The starting design was a 69-residue helical minibinder that laid its first and third helices against strands and loops of its target, a peptidase A2 domain-containing protein from Sphingomonadales. All structures and binding outcomes here were computed, and none was measured.

Target sequence: MLVQRCALDQHRLVIPVSVSKPSFDSGTFMGHFSQERHRALVDTGAQRTVVSRTVIAEQNLFRTGHMEFSGLHGPQTHSRYLAAIGIWAHRVDSNAASASLAGTELSIFAIETPFEVVDMDDNLNFDLILGFDVLKQFSFKFDHQDKEFEMVVKP

Starting binder: QLSPEDRAEMIKWLKPMLEILEKKAAQGSPKARKLIKKLRRFLKDVMENGTIVAEAFIDFAKDFKKLIQ

Modelled complex:
Amino acid sequence: MLVQRCALDQHRLVIPVSVSKPSFDSGTFMGHFSQERHRALVDTGAQRTVVSRTVIAEQNLFRTGHMEFSGLHGPQTHSRYLAAIGIWAHRVDSNAASASLAGTELSIFAIETPFEVVDMDDNLNFDLILGFDVLKQFSFKFDHQDKEFEMVVKP
Amino acid sequence: QLSPEDRAEMIKWLKPMLEILEKKAAQGSPKARKLIKKLRRFLKDVMENGTIVAEAFIDFAKDFKKLIQ
Repeated sequence: MLVQRCALDQHRLVIPVSVSKPSFDSGTFMGHFSQERHRALVDTGAQRTVVSRTVIAEQNLFRTGHMEFSGLHGPQTHSRYLAAIGIWAHRVDSNAASASLAGTELSIFAIETPFEVVDMDDNLNFDLILGFDVLKQFSFKFDHQDKEFEMVVKP
Repeated sequence: QLSPEDRAEMIKWLKPMLEILEKKAAQGSPKARKLIKKLRRFLKDVMENGTIVAEAFIDFAKDFKKLIQ
């Protein structure tokens, strides 16, 4: 079982993620992820996953189009890209589902479908926003009594 | 639009998908024949225009995975 956990006393839910060009190899879509891990904000209120321009440039993602937003301060153009996404999570024995994550090894879960992502300006707090397009694949638990958020990446 | 380099890269991994579908279609799969038509359109758009409609491709990829599992 692969899980990610955060304490609920944090102001933001940030998890380690990798992004790469998608490819098809050995009968499946996959990314060729480097060991580089990016800070991904978990945001179920975002319909689209968004990636900083620095990460897009470093990974040389496939540009697939653009979109334009009209707002109070005039139009803004954003580019769209095709990406593979991998989530770094802790391996937990399913027989010990409540076990501590301390000292457990991180393993990458490669999502076997590509995503269309939108660019954003770089910022100091995170490198990606994981939207509902990615997050709807996983089970979530908000535990008030244990003061933790849990995301089951792979049952 | 995809750069010429990105077009070549994408074509390189799209073509093995076509080979798999052609094998399935030769074995009598009607679903494989339908997916062949879609994949050939993607290949044409990438080669000639450097374009791919990502939403349609993502849906195709899901159907492809379901067929070959």

On binder helix 1, Asp6 and Glu9 formed salt bridges with target Lys21, Met10 lay against target Phe62, and Trp13 and Met17 reached target Phe24 and Phe29. On helix 3, Phe57, Ile58 and Ala61 covered the surface around target Leu82 and Pro114. Below, replacements are always in the binder, and the residues they touch belong to the target.

## Step 1: positions 17 and 68

Methionine 17, against Phe24 and Phe29, went to phenylalanine, and isoleucine 68, against Gly27, went to methionine. According to the prediction, the pair made the binder far worse at holding the target, and it was dropped. Both new residues kept the old partners, but binder Leu2 and Asp6 left target Phe62, and Asp6 lost its salt bridge. A rigid ring at 17 may have displaced helix 1.

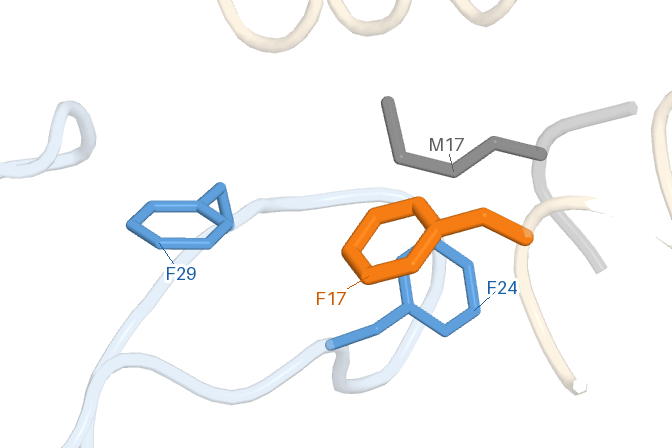
Methionine 17 to phenylalanine beside target Phe24 and Phe29, with the old side chain gray, the new one orange and target residues blue. Each close-up shows one of several predicted models, with close polar atoms joined by dashes; the text counts only contacts that most of the models share.

## Step 2: positions 6 and 64

Aspartate 6, which paired with Lys21 and touched Phe62, went to asparagine, and phenylalanine 64, on Phe24, went to isoleucine. Carrying both, the modelled complex appeared about as stable as the running best, which stayed. Asn6 traded the salt bridge for hydrogen bonds to Lys21 and Asn60, and Ile64 still reached Phe24, so the exchange was probably even.

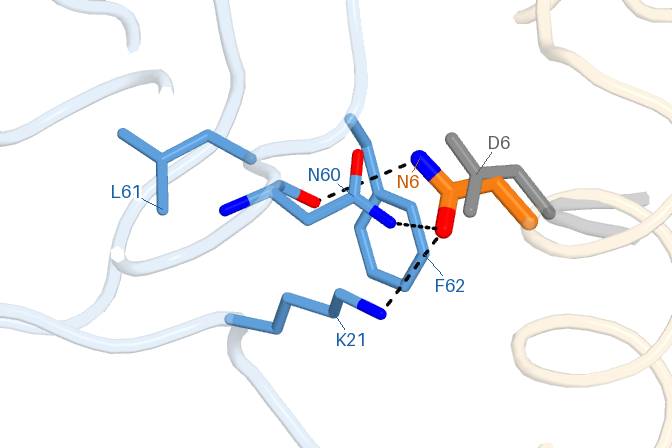
Aspartate 6 to asparagine, with target Lys21, Asn60, Leu61 and Phe62.

## Step 3: positions 6, 10 and 54

Aspartate 6 to asparagine returned with methionine 10 to tyrosine and alanine 54 to leucine. Asp6 had contacted Lys21 and Phe62, Met10 Phe62, and Ala54 Thr64 and Glu116. In predicted binding, this set left the binder far inferior to the running best. It could not be placed reliably on the target. Since Asn6 had been tolerated, I suspect the added bulk at 10 or 54.

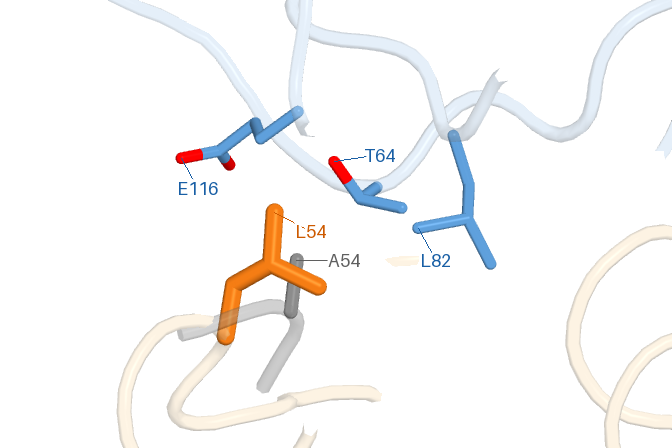
Alanine 54 to leucine, with target Thr64, Leu82 and Glu116.

## Step 4: positions 1 and 58

Glutamine 1, which grazed Arg63, went to leucine, and isoleucine 58, nestled among Leu82, Pro114, Phe115 and Glu116, went to phenylalanine. As for this pair, the binder was predicted to bind far more loosely than the running best. No trustworthy arrangement emerged. The ring at 58 may not have fitted, though it was never tested alone.

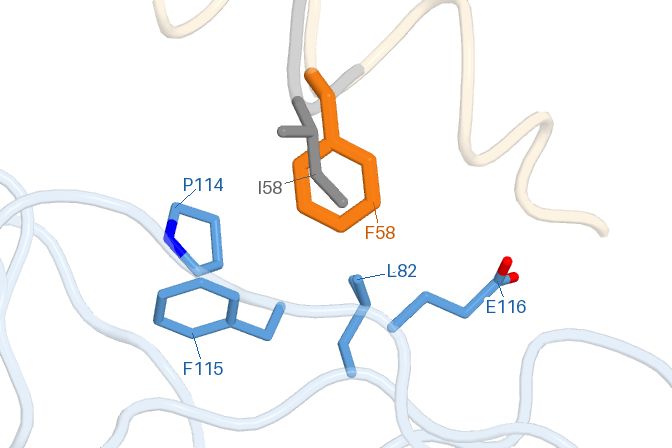
Isoleucine 58 to phenylalanine, with target Leu82, Pro114, Phe115 and Glu116.

## Step 5: positions 6, 57 and 68

The replacements were aspartate 6 to glutamate beside Lys21 and Phe62, phenylalanine 57 to serine, and isoleucine 68 to methionine beside Gly27. Phe57 had spanned Phe29, Leu82 and Pro114. The variant's computed binding underperformed the running best by a wide margin. Ser57 only brushed Leu82 and Pro114, Glu6 made no salt bridge, and Met68 hardly reached Gly27. Uncovering the hydrophobic patch under 57 was a likely cost.

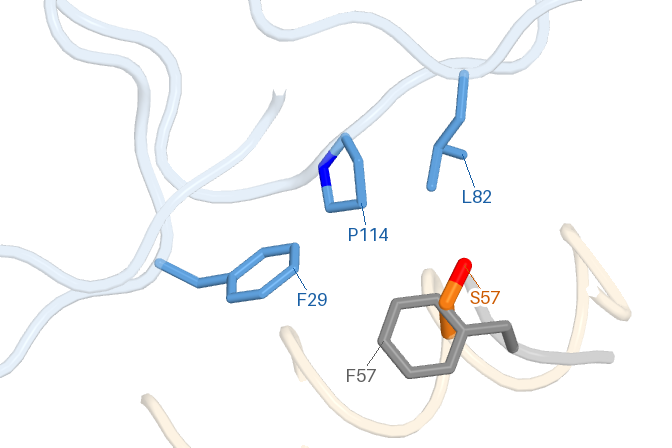
Phenylalanine 57 to serine, with target Phe29, Leu82 and Pro114.

## Step 6: positions 2 and 9

Leucine 2, in the opening loop, went to tryptophan, and glutamate 9 went to valine. Both had touched Phe62, and Glu9 also paired with Lys21. The prediction had the binder about as good at holding the target, so neither was kept. Trp2 stayed on Phe62 and hydrogen-bonded to the Arg63 backbone, perhaps offsetting the salt bridge that Val9 could not make.

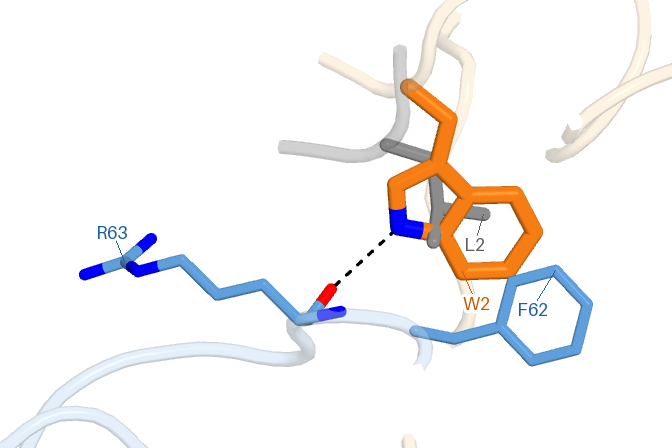
Leucine 2 to tryptophan, with target Phe62 and Arg63.

## Step 7: positions 2, 17 and 61

This step took leucine 2 to isoleucine, methionine 17 to leucine and alanine 61 to glycine. Leu2 had rested on Phe62, Met17 on Phe24 and Phe29, and Ala61 on Phe29 and Pro114. With these, the modelled complex appeared far less stable than the running best. Its geometry was too uncertain to read. Glycine may have loosened helix 3, or leucine may have lacked methionine's reach.

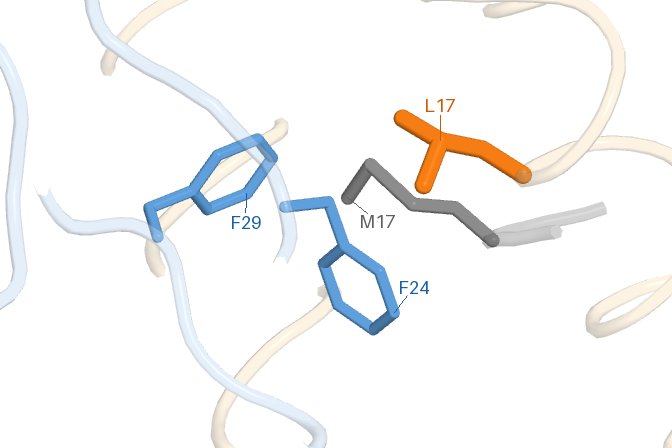
Methionine 17 to leucine, with target Phe24 and Phe29.

## Step 8: positions 6 and 13

Aspartate 6 to asparagine, beside Lys21 and Phe62, came with tryptophan 13 to methionine. Trp13 had touched Pro22, Ser23, Phe24, Phe29 and Phe62 and hydrogen-bonded to the Pro22 backbone. In terms of predicted binding, the pair made the binder superior to the running best, and both were carried forward.

Met13 gave up Phe62 and the hydrogen bond but kept the other partners. Asn6 bonded to Lys21 and Asn60, while binder Glu9 let go of Lys21. Asn6 had brought no gain in step 2, so a slimmer, more adaptable residue at 13 may have helped, although neither replacement was isolated.

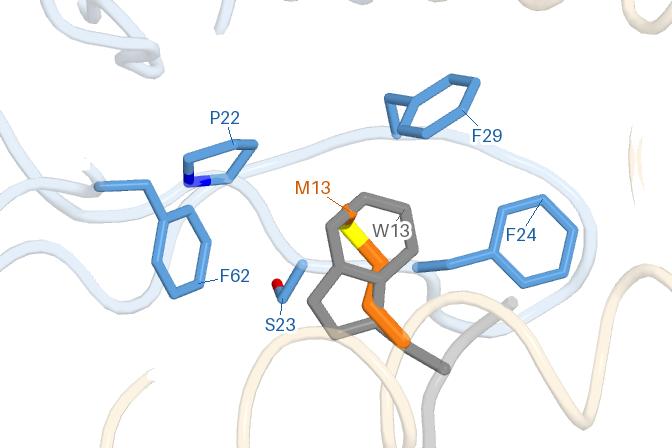
Tryptophan 13 to methionine, with target Pro22, Ser23, Phe24, Phe29 and Phe62.

## Step 9: positions 58, 64 and 68

Helix 3 received isoleucine 58 to valine, phenylalanine 64 to isoleucine and isoleucine 68 to leucine. The old residues had touched the Pro114 patch, Phe24 and Gly27, respectively. This binder was expected to bind much like the running best, which stayed. Val58 kept only Phe115, Ile64 reached both Phe24 and Phe29, and Leu68 held Gly27. Hydrophobic gains and losses may have cancelled.

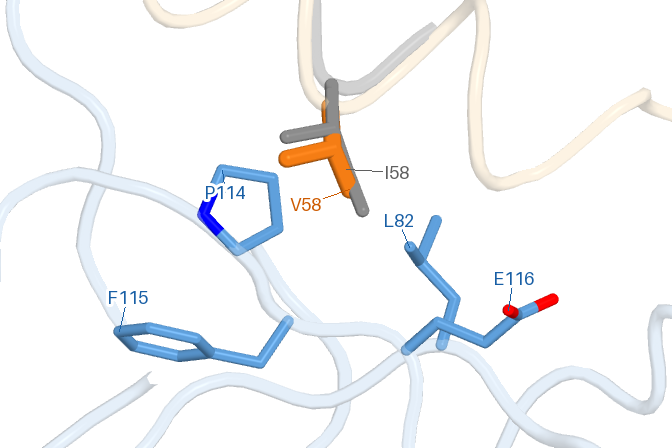
Isoleucine 58 to valine, with target Leu82, Pro114, Phe115 and Glu116.

## Step 10: positions 6 and 16

Asparagine 6, hydrogen-bonded to Lys21 and Asn60, went to tyrosine, and proline 16, against Phe24, went to glutamine. The variant's predicted binding fell far short of the running best. There was no dependable placement to inspect. Tyrosine was plausibly too large for asparagine's polar niche, but losing the proline could also have mattered.

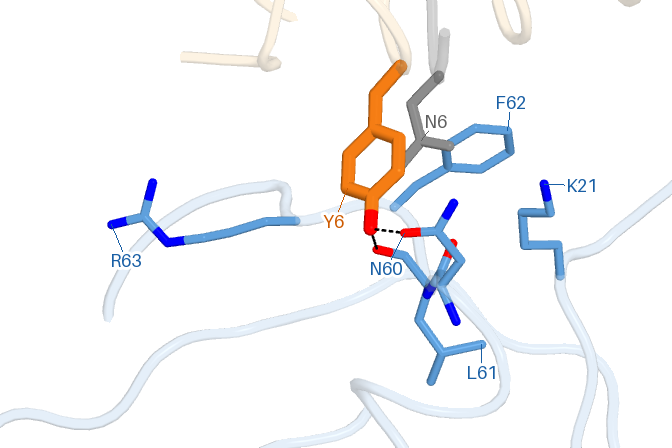
Asparagine 6 to tyrosine, with target Lys21 and Asn60 through Arg63.

## Step 11: positions 13, 17 and 52

Methionine 13 went to serine, methionine 17 to leucine and isoleucine 52 to histidine. Both methionines had covered Phe24 and Phe29, while Ile52, in a loop, skimmed Thor64. According to the prediction, the binder became far worse at holding the target. Ser13 scarcely met Phe24, Leu17 lost Phe29, and His52 found no lasting partner. Stripping hydrophobic cover from the two target rings probably hurt.

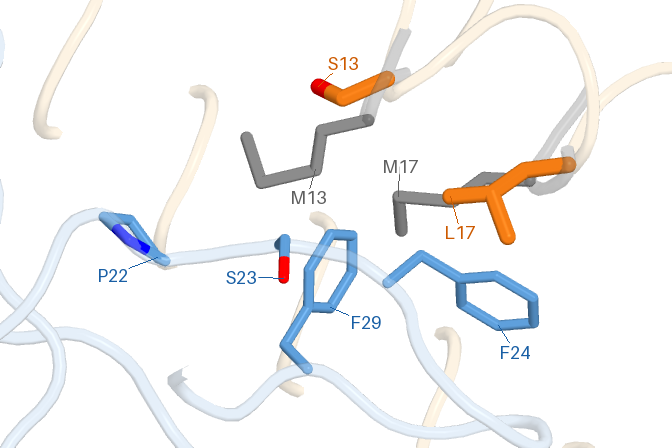
Methionine 13 to serine and methionine 17 to leucine, with target Pro22, Ser23, Phe24 and Phe29.

## Step 12: positions 17, 57 and 65

The replacements were methionine 17 to glutamine, phenylalanine 57 to methionine and lysine 65 to glutamine. Met17 had touched Phe24 and Phe29, Phe57 had covered Phe29, Leu82 and Pro114, and Lys65 had paired with Glu112. Carrying these, the computed complex appeared less stable than the running best. Gln17 bonded to the Phe24 backbone but lost Phe29, Met57 kept only Phe29, and Gln65 bonded to Glu112. The new hydrogen bonds apparently did not repay the lost packing and salt bridge.

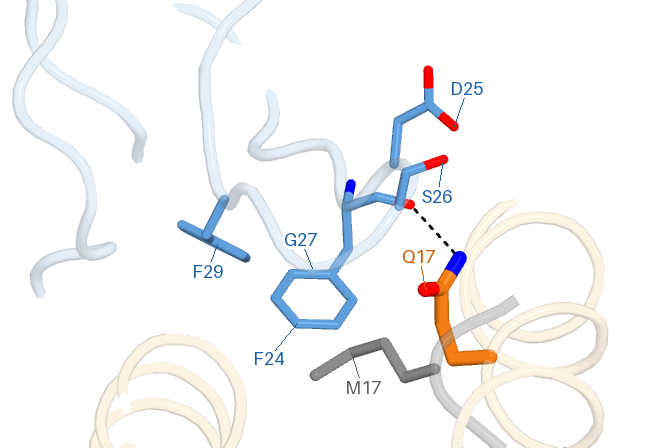
Methionine 17 to glutamine, with target Phe24 through Gly27 and Phe29.

## Step 13: positions 10 and 61

Methionine 10, on Phe62, went to leucine, and alanine 61, on Phe29 and Pro114, went to serine. For predicted binding, this put the binder on par with the running best, and it was not adopted. Both residues kept their partners, and binder Glu9 regained its salt bridge. Staying close to the original sizes probably preserved the fit.

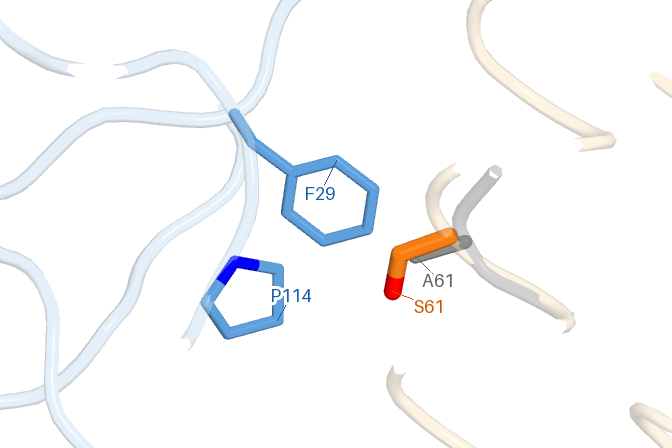
Alanine 61 to serine, with target Phe29 and Pro114.

## Step 14: positions 15 and 68

Lysine 15, which had no regular target partner, went to arginine, and isoleucine 68, on Gly27, went to leucine. Regarding this pair, the modelled binder bound about as tightly as the running best, which remained. Arg15 stayed out of the interface and Leu68 still met Gly27, so the target presumably faced much the same surface.

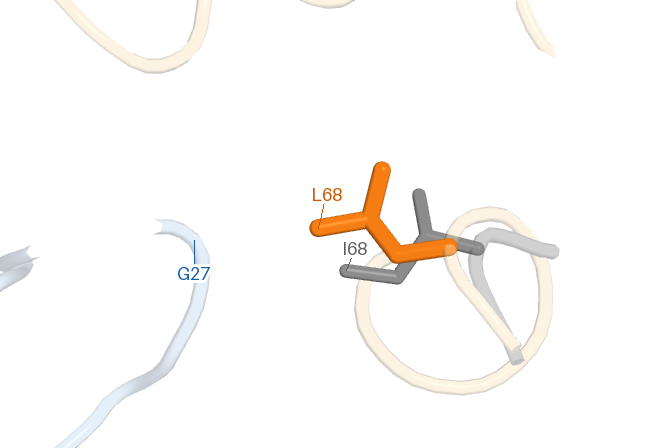
Isoleucine 68 to leucine, with target Gly27.

## Step 15: positions 57, 58 and 64

Phenylalanine 57 went to tryptophan, isoleucine 58 to histidine and phenylalanine 64 to valine. The first two had shared Leu82 and Pro114, and Phe64 had touched Phe24. This variant's modelled binding underperformed the running best. Trp57 gained a backbone hydrogen bond with Glu116 but left Phe29 and Pro114, His58 bonded to the Pro114 backbone but left Leu82, and Val64 lost steady contact. Again, polar bonds seemed a poor trade for hydrophobic fit.

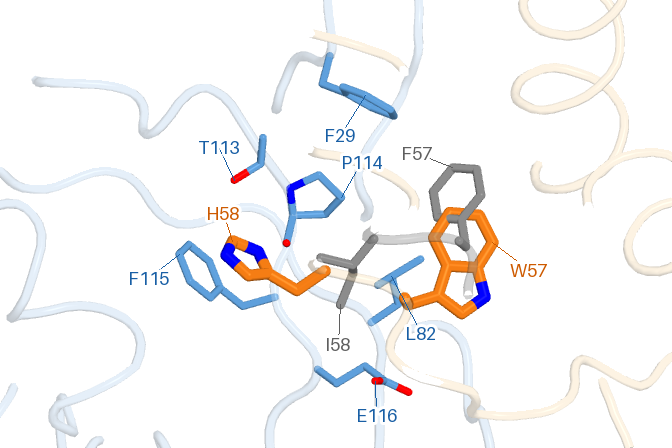
Isoleucine 58 to histidine and phenylalanine 57 to tryptophan, with target Phe29, Leu82 and Thr113 through Glu116.

## Step 16: positions 58, 61 and 68

This step combined isoleucine 58 to valine and alanine 61 to leucine, both on the Pro114 patch, with isoleucine 68 to glutamate beside Gly27. By the prediction, the binder was worse at holding the target. Val58 touched only Pro114, and Glu68 had no stable contact. Leu61 kept Phe29 and Pro114, but binder Met17 and Phe57 both lost Phe29. Valine had been tolerated in step 9, which points to crowding by Leu61 or the charge at 68.

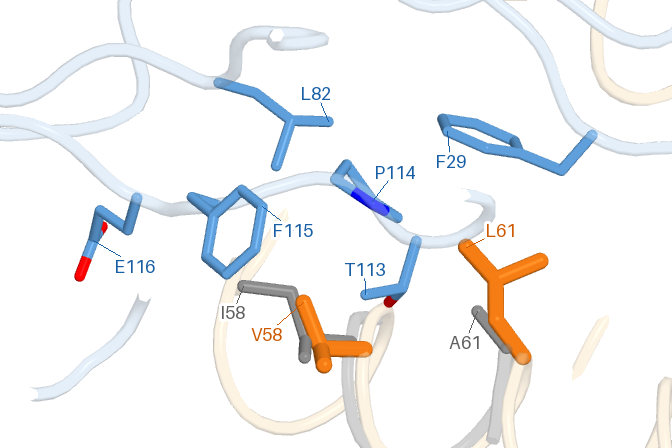
Isoleucine 58 to valine and alanine 61 to leucine, with target Phe29, Leu82 and Thr113 through Glu116.

## Step 17: positions 9 and 15

Glutamate 9, now touching only Phe62, went to glutamine, and lysine 15, outside the interface, went to arginine. With both, the predicted complex appeared about as stable as the running best, and neither was kept. Gln9 added a hydrogen bond to Lys21, while Arg15 stayed clear. Binder Asn6 already engaged that lysine, so another partner may have added little.

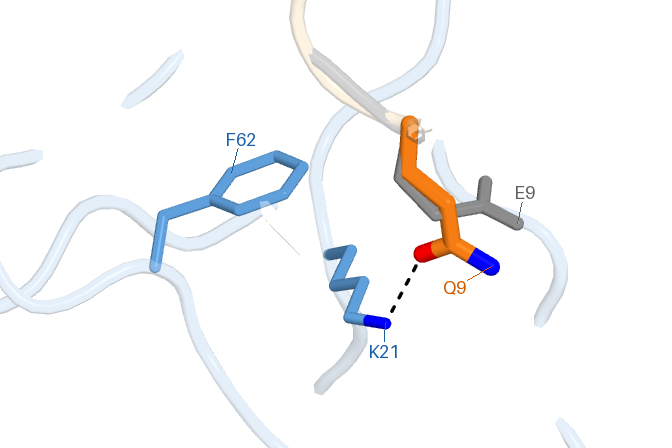
Glutamate 9 to glutamine, with target Lys21 and Phe62.

## Step 18: positions 13, 30 and 54

Methionine 13 went to leucine, proline 30 to glutamine and alanine 54 to glycine. Met13 had touched Pro22, Ser23, Phe24 and Phe29, Ala54 had touched Thr64 and Glu116, and Pro30, in helix 2, had no steady partner. In computed binding, the set made the binder superior to the running best, and all three were kept.

Leu13 retained all but Phe29, Gln30 stayed off the target, and Gly54 only grazed it. Binder Lys65 swapped its salt bridge for a hydrogen bond to the Glu112 backbone and reached Phe29, which binder Phe57 left. These contacts do not clearly explain the gain. Helix 3 may have settled differently, or removing a proline may have steadied helix 2.

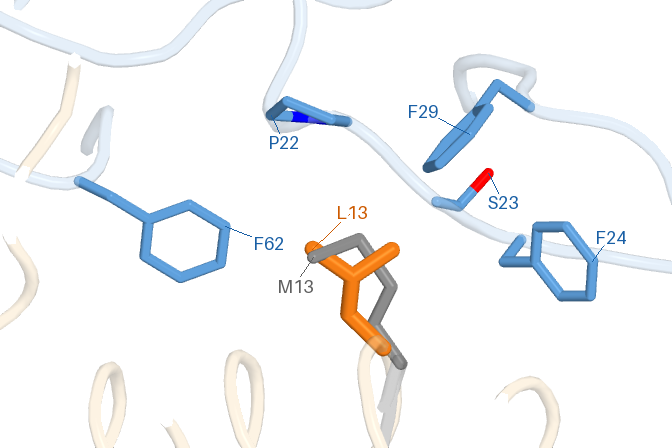
Methionine 13 to leucine, with target Pro22, Ser23, Phe24, Phe29 and Phe62.

## The overall best and what the target wants

The step 18 design was the overall best, with a confidently modelled interface and far better predicted binding than the start. It carried Asn6, Leu13, Gln30 and Gly54.

Final binder: QLSPENRAEMIKLLKPMLEILEKKAAQGSQKARKLIKKLRRFLKDVMENGTIVGEAFIDFAKDFKKLIQ

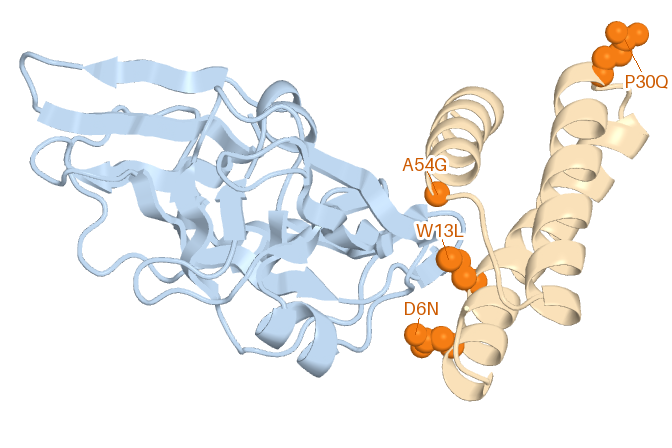
The whole final complex, with the target pale blue, the binder pale orange and the side chains that differ from the start as orange spheres.

Replacements always came in groups, so preferences at single positions are inferences. The predictions favored well-fitted hydrophobic cover over target Phe24, Phe29, Leu82 and Pro114. On the binder, that meant a medium nonpolar residue at 13, methionine at 17, phenylalanine at 57 and a branched aliphatic residue at 58. Every variant that altered 17 or 57 fared worse.

They also favored small residues at binder 54 (glycine or alanine) and 61 (alanine or serine), and asparagine at 6 to bond with target Lys21 and Asn60. Binder 2 and 10, on target Phe62, accepted some hydrophobic alternatives, as did 64 and 68, while the salt bridge from 9 looked dispensable.

The predictions argued against serine at 13 or 57, extra bulk at 6, 54, 58 or 61, and gaining hydrogen bonds at the expense of hydrophobic packing.